Biochemist: The target is a bacterial HEPN domain-containing protein: MDELVDYRLDSAKEKLESAKILLDNEHYKDSIGRSYYAIFSAVRAVLAKDAVDFAKHAGVISYFQREYIKTGIFDKKYSTYLQEAFQIRNNCDYNDFYIVAKADAEEQYARAVEYYDAVKMYLTQGK

The starting design is a 77-residue minibinder: SEEELEELVREYLRAMFRMLDAIDEEEENGSEEGREEAAELLQEMNELVQEMTDLTGASTREIRRYAWEGWPYYYDQ

Folding the sequences together gives this model.
């Protein structure tokens, strides 16, 4: 496995660990942010396998949607997970009146774990 | 109409791409202007979603998912 791929997978795992700690300590908005960036790091690990990198956030997402979601390599639900994680993270960071429940943070963490596991499985399977 | 919905989707995605650029600038430079722009663009996106729900009768979740699926078409043009 490519060294950069491993680095980005490890980064995603570290963000999941942080998200869990924040969640357990009732820091729900911060946990949601870490869950989003865990997903994003996992997506970047997939791009690293293709030896592709983008400086901009939008480029990373656009490549993954086109080459991995639209093609069916990853189930369409992973596009929904990314979209909804982006939306709630934006509200947490940029909408001062946004209210976050514990259940919201729990759901985003669980989805991020599922995302990481699917990406790791894809990247570590032979071929 | 279908043309009206398509125009609203284009506006929504353009706002989203601009918001992502503003977020990138805030993260790279600590820009207060980037943060303010991101907040304004988020509000614009939410208003466009409301317009599309009013037009179609679909839920906000359905609208956001529908627009998101158009992302690769509009970003790469």

Where do they meet?

Structural biologist: On a mostly helical surface, where the target's A58, I61, F86 and Y94 offer nonpolar contact among polar residues such as K56, E84, Q87 and R89. All structures and binding effects here are computed, not measured.

Biochemist: The first mutant changes the binder's E to P at position 3, R to N at 65 and W to F at 68. What happens?

Structural biologist: E3 has no stable contact, R65 only grazes the target, and W68 lies against target I61, Q65, L82, Q83 and F86, hydrogen-bonding to S79. The mutant is a better predicted binder and becomes the incumbent, the design to beat. F68 gives up S79 and F86, while N65 rests on target T80 and hydrogen-bonds to E84. That bond may help, but no edit can be credited alone.

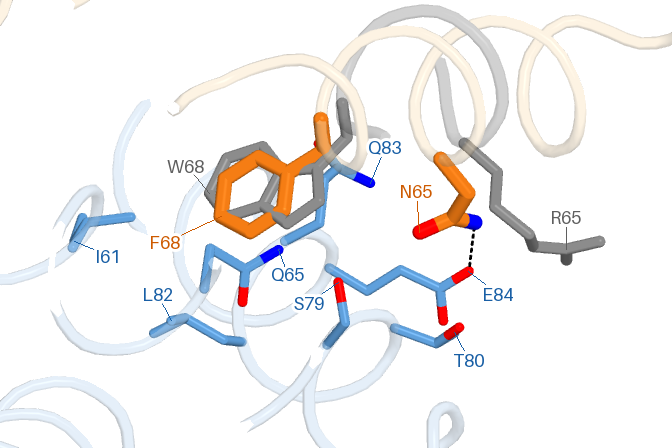
W to F at 68 and R to N at 65 near target I61, Q83 and E84, with old side chains gray, new ones orange and target residues blue. Here and below, any dashes link polar atoms that lie close in one sampled model; only those that persist from model to model count as bonds in the text.

Biochemist: What about R to E at position 14 with R to H at 35?

Structural biologist: R14 has no lasting partner; R35 touches target Y94, hydrogen-bonds to the D93 backbone and pairs with D96. This mutant outperforms the incumbent in silico, so both edits stay. H35 keeps only Y94 and E14 gains nothing, leaving the improvement unexplained by contacts.

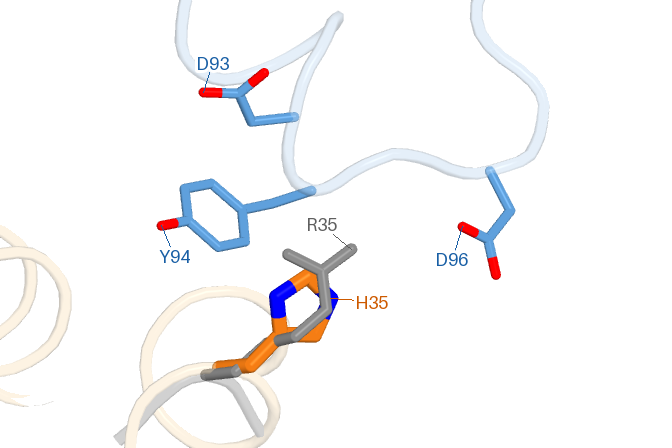
R to H at 35, beside target D93, Y94 and D96.

Biochemist: And L to M at position 20?

Structural biologist: L20, in the first helix, sits against target H57, A58 and F86. Predicted binding is about the same, so leucine stays. Methionine also reaches target I61, apparently to little benefit.

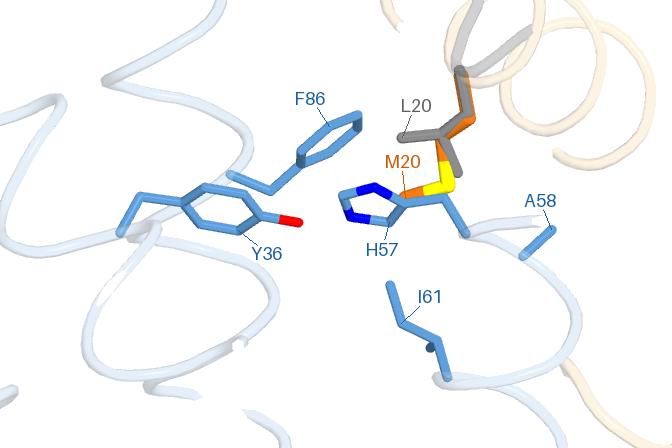
L to M at 20, with target H57, A58, I61 and F86.

Biochemist: How about E to S at position 2 and Y to M at 75?

Structural biologist: Both lie in loops, and only Y75 engages the target, at A58, G59 and S62. The result is a better predicted binder and the new incumbent. Neither new residue holds a contact, but binder F17, L20 and I23 gain target A58, I61 and F86, respectively. Perhaps the first helix seats better.

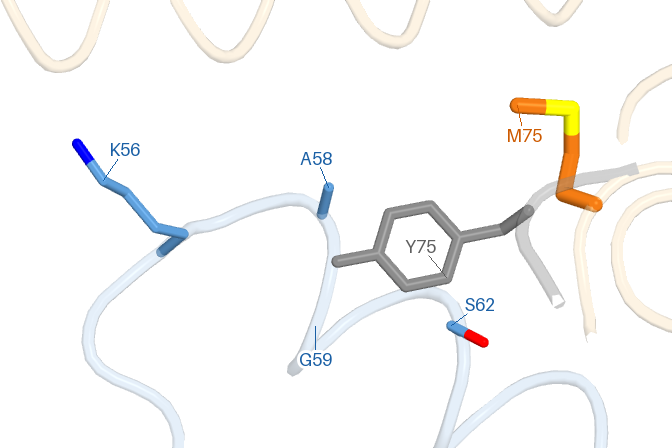
Y to M at 75, near target A58, G59 and S62.

Biochemist: What does R to L at position 64 do?

Structural biologist: R64, in the third helix, lies against target Q87 and hydrogen-bonds to it. The mutant is a far poorer predicted binder and is dropped. Leucine touches target Q83 instead, and binder L20 and I23 lose some packing. The missing hydrogen bond may help position the binder.

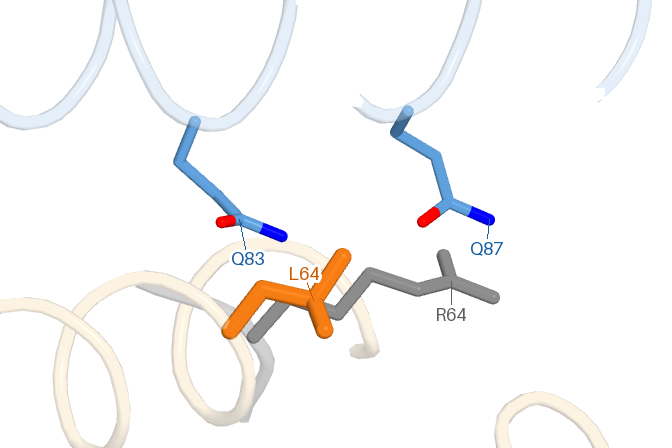
R to L at 64, beside target Q83 and Q87.

Biochemist: Take E to Q at position 27 with W to N at 71.

Structural biologist: E27 hydrogen-bonds to target Y37 and forms a salt bridge with R89; W71 covers target A58, I61 and S62. In silico, the pair underperforms badly and is discarded. Q27 keeps Y37 but lacks the charge for the bridge, and N71 has no stable contact. Either loss could be responsible.

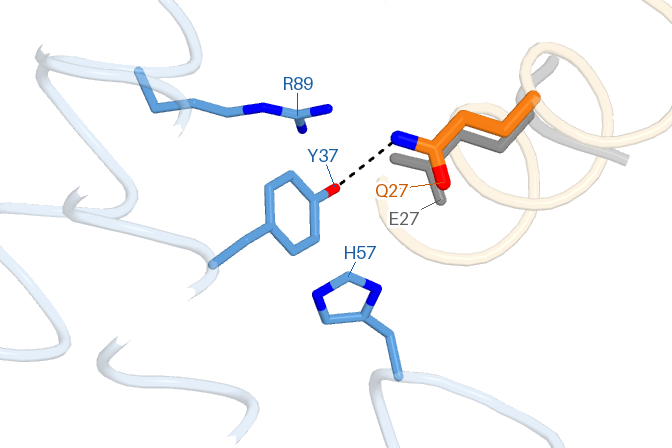
E to Q at 27, with target Y37, H57 and R89.

Biochemist: And R to Y at position 61 with P to N at 72?

Structural biologist: R61 pairs with target E84, though near the like-charged R111, and P72 nestles against target Q65, R66 and K70. This is a much poorer predicted binder, so the incumbent stands. Y61 touches E84 without a salt bridge, N72 trades some packing for hydrogen bonds to the target backbone, and binder R64 loses its bond to target Q87. Those losses plausibly outweigh the gains.

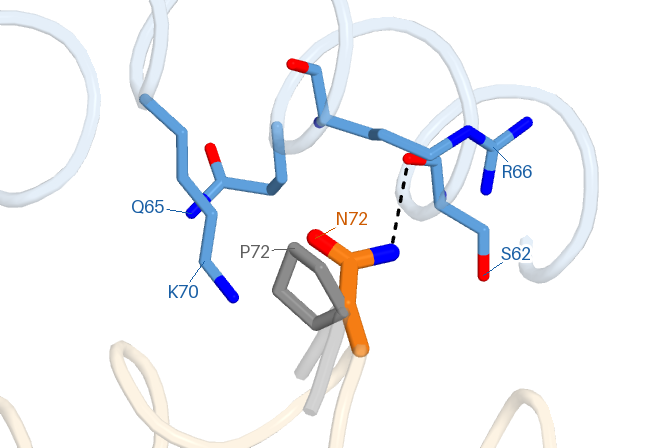
P to N at 72, among target S62, Q65, R66 and K70.

Biochemist: What of L to I at position 20 with D to E at 76?

Structural biologist: L20 now touches target H57, A58, I61 and F86, while D76 hydrogen-bonds to target S62 and pairs with R66. The mutant underperforms in silico and is set aside. I20 misses I61 and E76 loses both partners, so either might be the cause.

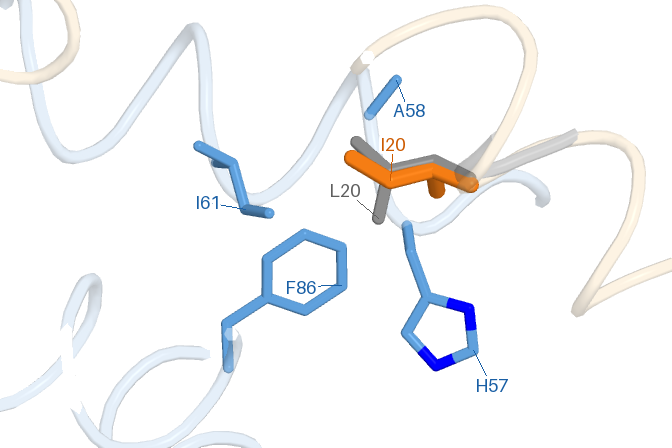
L to I at 20, with target H57, A58, I61 and F86.

Biochemist: And D to E at position 76 alone?

Structural biologist: D76 starts with those same partners. The mutant is an equivalent predicted binder, so aspartate remains. Here E76 keeps both, suggesting that the previous setback comes from isoleucine's branching near the backbone, or from the combination.

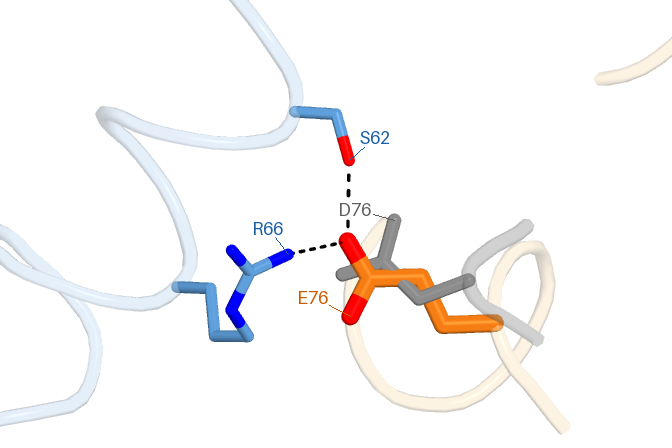
D to E at 76, beside target S62 and R66.

Biochemist: Consider I to E at position 23, L to H at 42 and P to S at 72.

Structural biologist: On the target, I23 touches F86, R89 and Y94, L42 meets N90, and P72 meets Q65, R66 and K70. This mutant underperforms severely in silico and is not kept. It cannot be placed reliably, so its contacts are unknown. Making these nonpolar side chains polar probably undermines their packing.

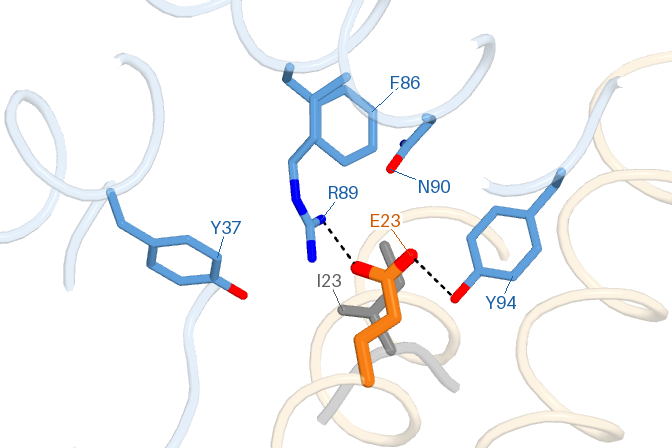
I to E at 23, near target F86, R89 and Y94.

Biochemist: What about H to R at position 35, N to R at 65 and W to F at 71?

Structural biologist: H35 touches target Y94, N65 engages target T80 and E84, and W71 covers target A58, I61 and S62. In silico it is roughly a tie, and nothing carries forward. R35 and R65 form salt bridges with target D96 and E84. F71 keeps the packing without tryptophan's hydrogen bond to S62, so an aromatic ring may suffice, though the edits could offset one another.

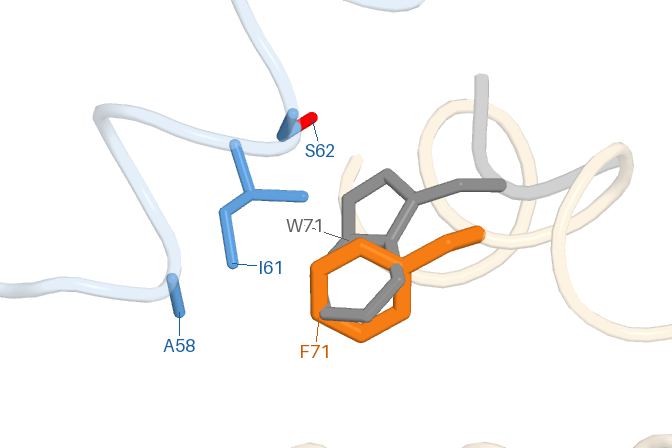
W to F at 71, with target A58, I61 and S62.

Biochemist: How does R to Q at position 64 fare?

Structural biologist: R64 supplies the hydrogen bond to target Q87. Glutamine makes a poorer predicted binder, so arginine stays. Q64 touches Q87 without bonding, suggesting that polarity cannot replace arginine's reach or charge.

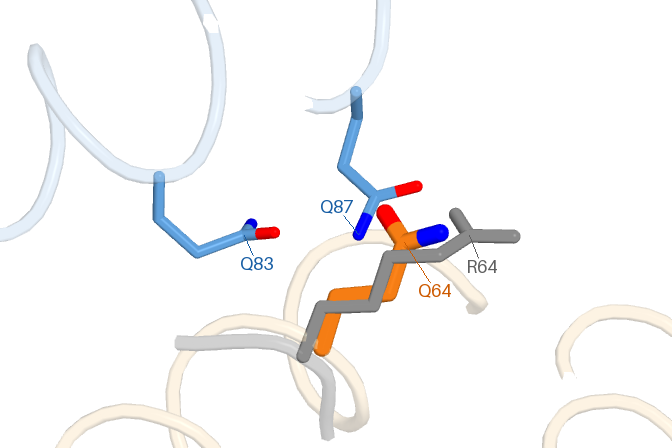
R to Q at 64, beside target Q83 and Q87.

Biochemist: And L to M at position 20, E to I at 28 and A to L at 39?

Structural biologist: L20 occupies its patch around target I61 and F86, E28 has no regular partner, and A39 touches target Y94. Predicted binding hardly moves, and the incumbent remains. M20 and L39 keep the same partners and I28 finds none, so the extra nonpolar surface seems to add little.

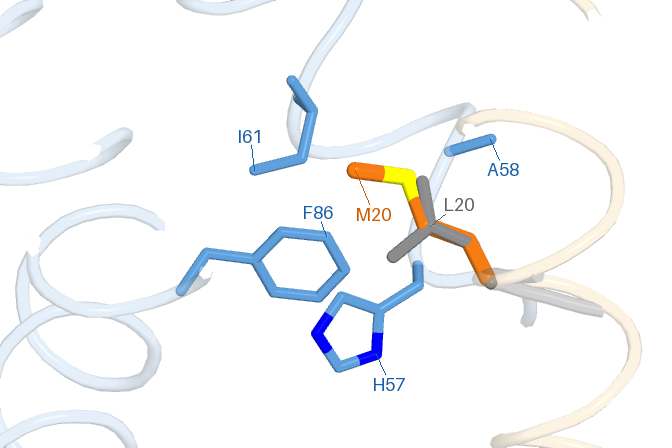
L to M at 20, among target H57, A58, I61 and F86.

Biochemist: What happens with D to Q at position 24?

Structural biologist: D24 leans on target K56 and hydrogen-bonds to H57. The mutant outperforms the incumbent in silico and replaces it. Q24 bonds to the backbones of target A55 and H57, and binder D21 regains a salt bridge with K56. The longer amide can both donate and accept hydrogen bonds, which likely suits this exposed backbone.

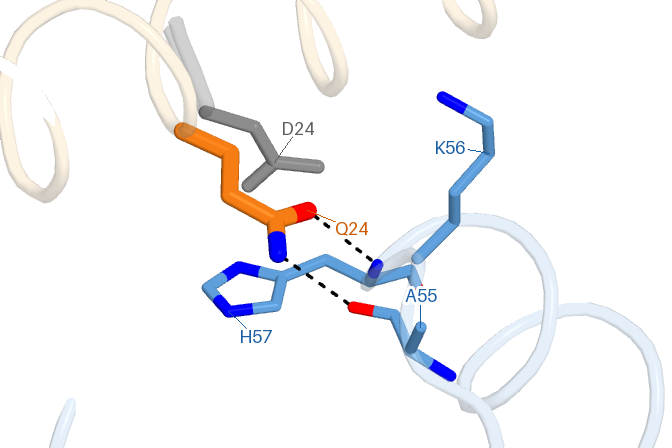
D to Q at 24, with target A55, K56 and H57.

Biochemist: How about D to L at position 21 with G to K at 70?

Structural biologist: D21 pairs with target K56, while G70 has no consistent contact. The mutant is a comparable predicted binder and is not adopted. L21 still touches K56, and the new lysine finds no partner, so that salt bridge looks dispensable.

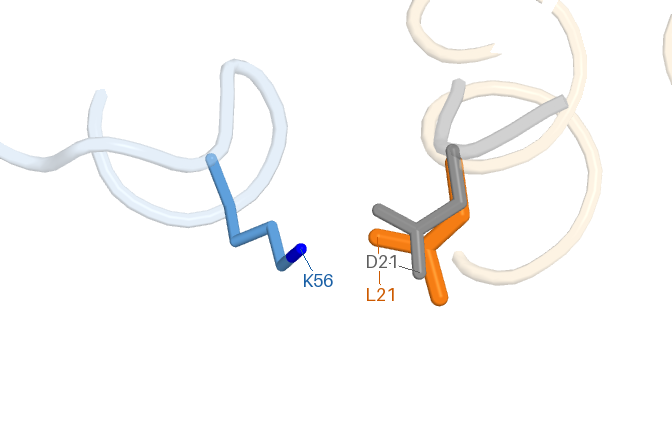
D to L at 21, beside target K56.

Biochemist: And R to L at position 64 on this incumbent?

Structural biologist: R64 now lies against target Q83 and Q87, still bonding to Q87. The mutant underperforms in silico and is dropped. Leucine touches both but cannot make the hydrogen bond, again suggesting that packing alone is insufficient.

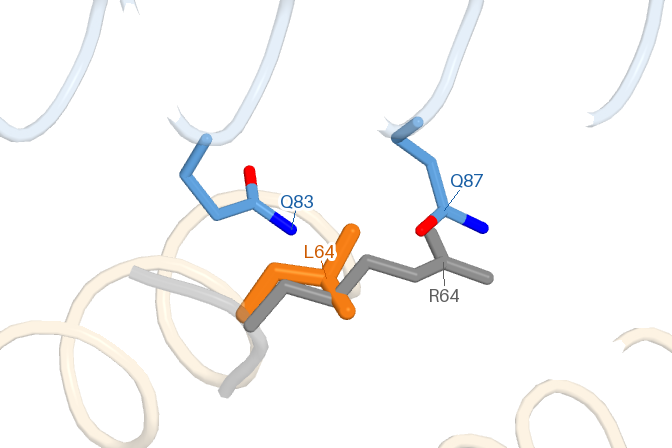
R to L at 64, with target Q83 and Q87.

Biochemist: Which design comes out best overall?

Structural biologist: The one carrying S2, P3, E14, Q24, H35, N65, F68 and M75, a far better predicted binder than the start, with a confidently modelled interface: SSPELEELVREYLEAMFRMLDAIQEEEENGSEEGHEEAAELLQEMNELVQEMTDLTGASTREIRNYAFEGWPYYMDQ

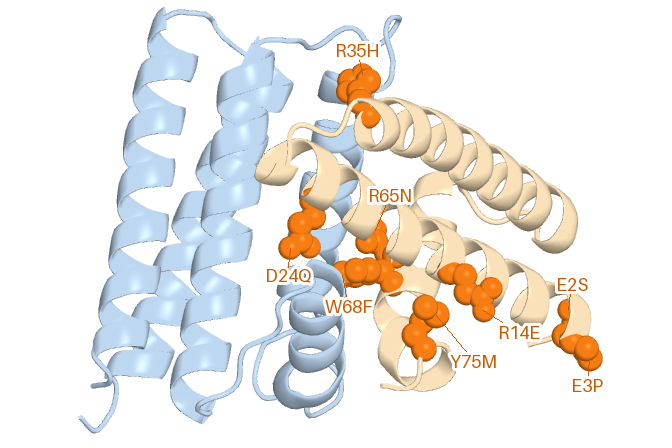
The final complex, with the target pale blue, the binder pale orange and side chains that differ from the start as orange spheres.

Biochemist: So what does this target want from a binder?

Structural biologist: The predictions favor nonpolar side chains at binder positions 20 and 23 against target F86, with leucine or methionine at 20. They also favor aromatics at 68 and 71 and proline at 72, around target Q65. Among polar contacts, single edits support glutamine at 24 for the target's A55 and H57 backbone, and arginine at 64 for target Q87.

They argue against leucine or glutamine at 64. With less certainty, because those edits come in groups, they also discourage isoleucine at 20, polar replacements at 23, 42, 71 and 72, and removing the salt bridges from binder E27 and R61 to target R89 and E84.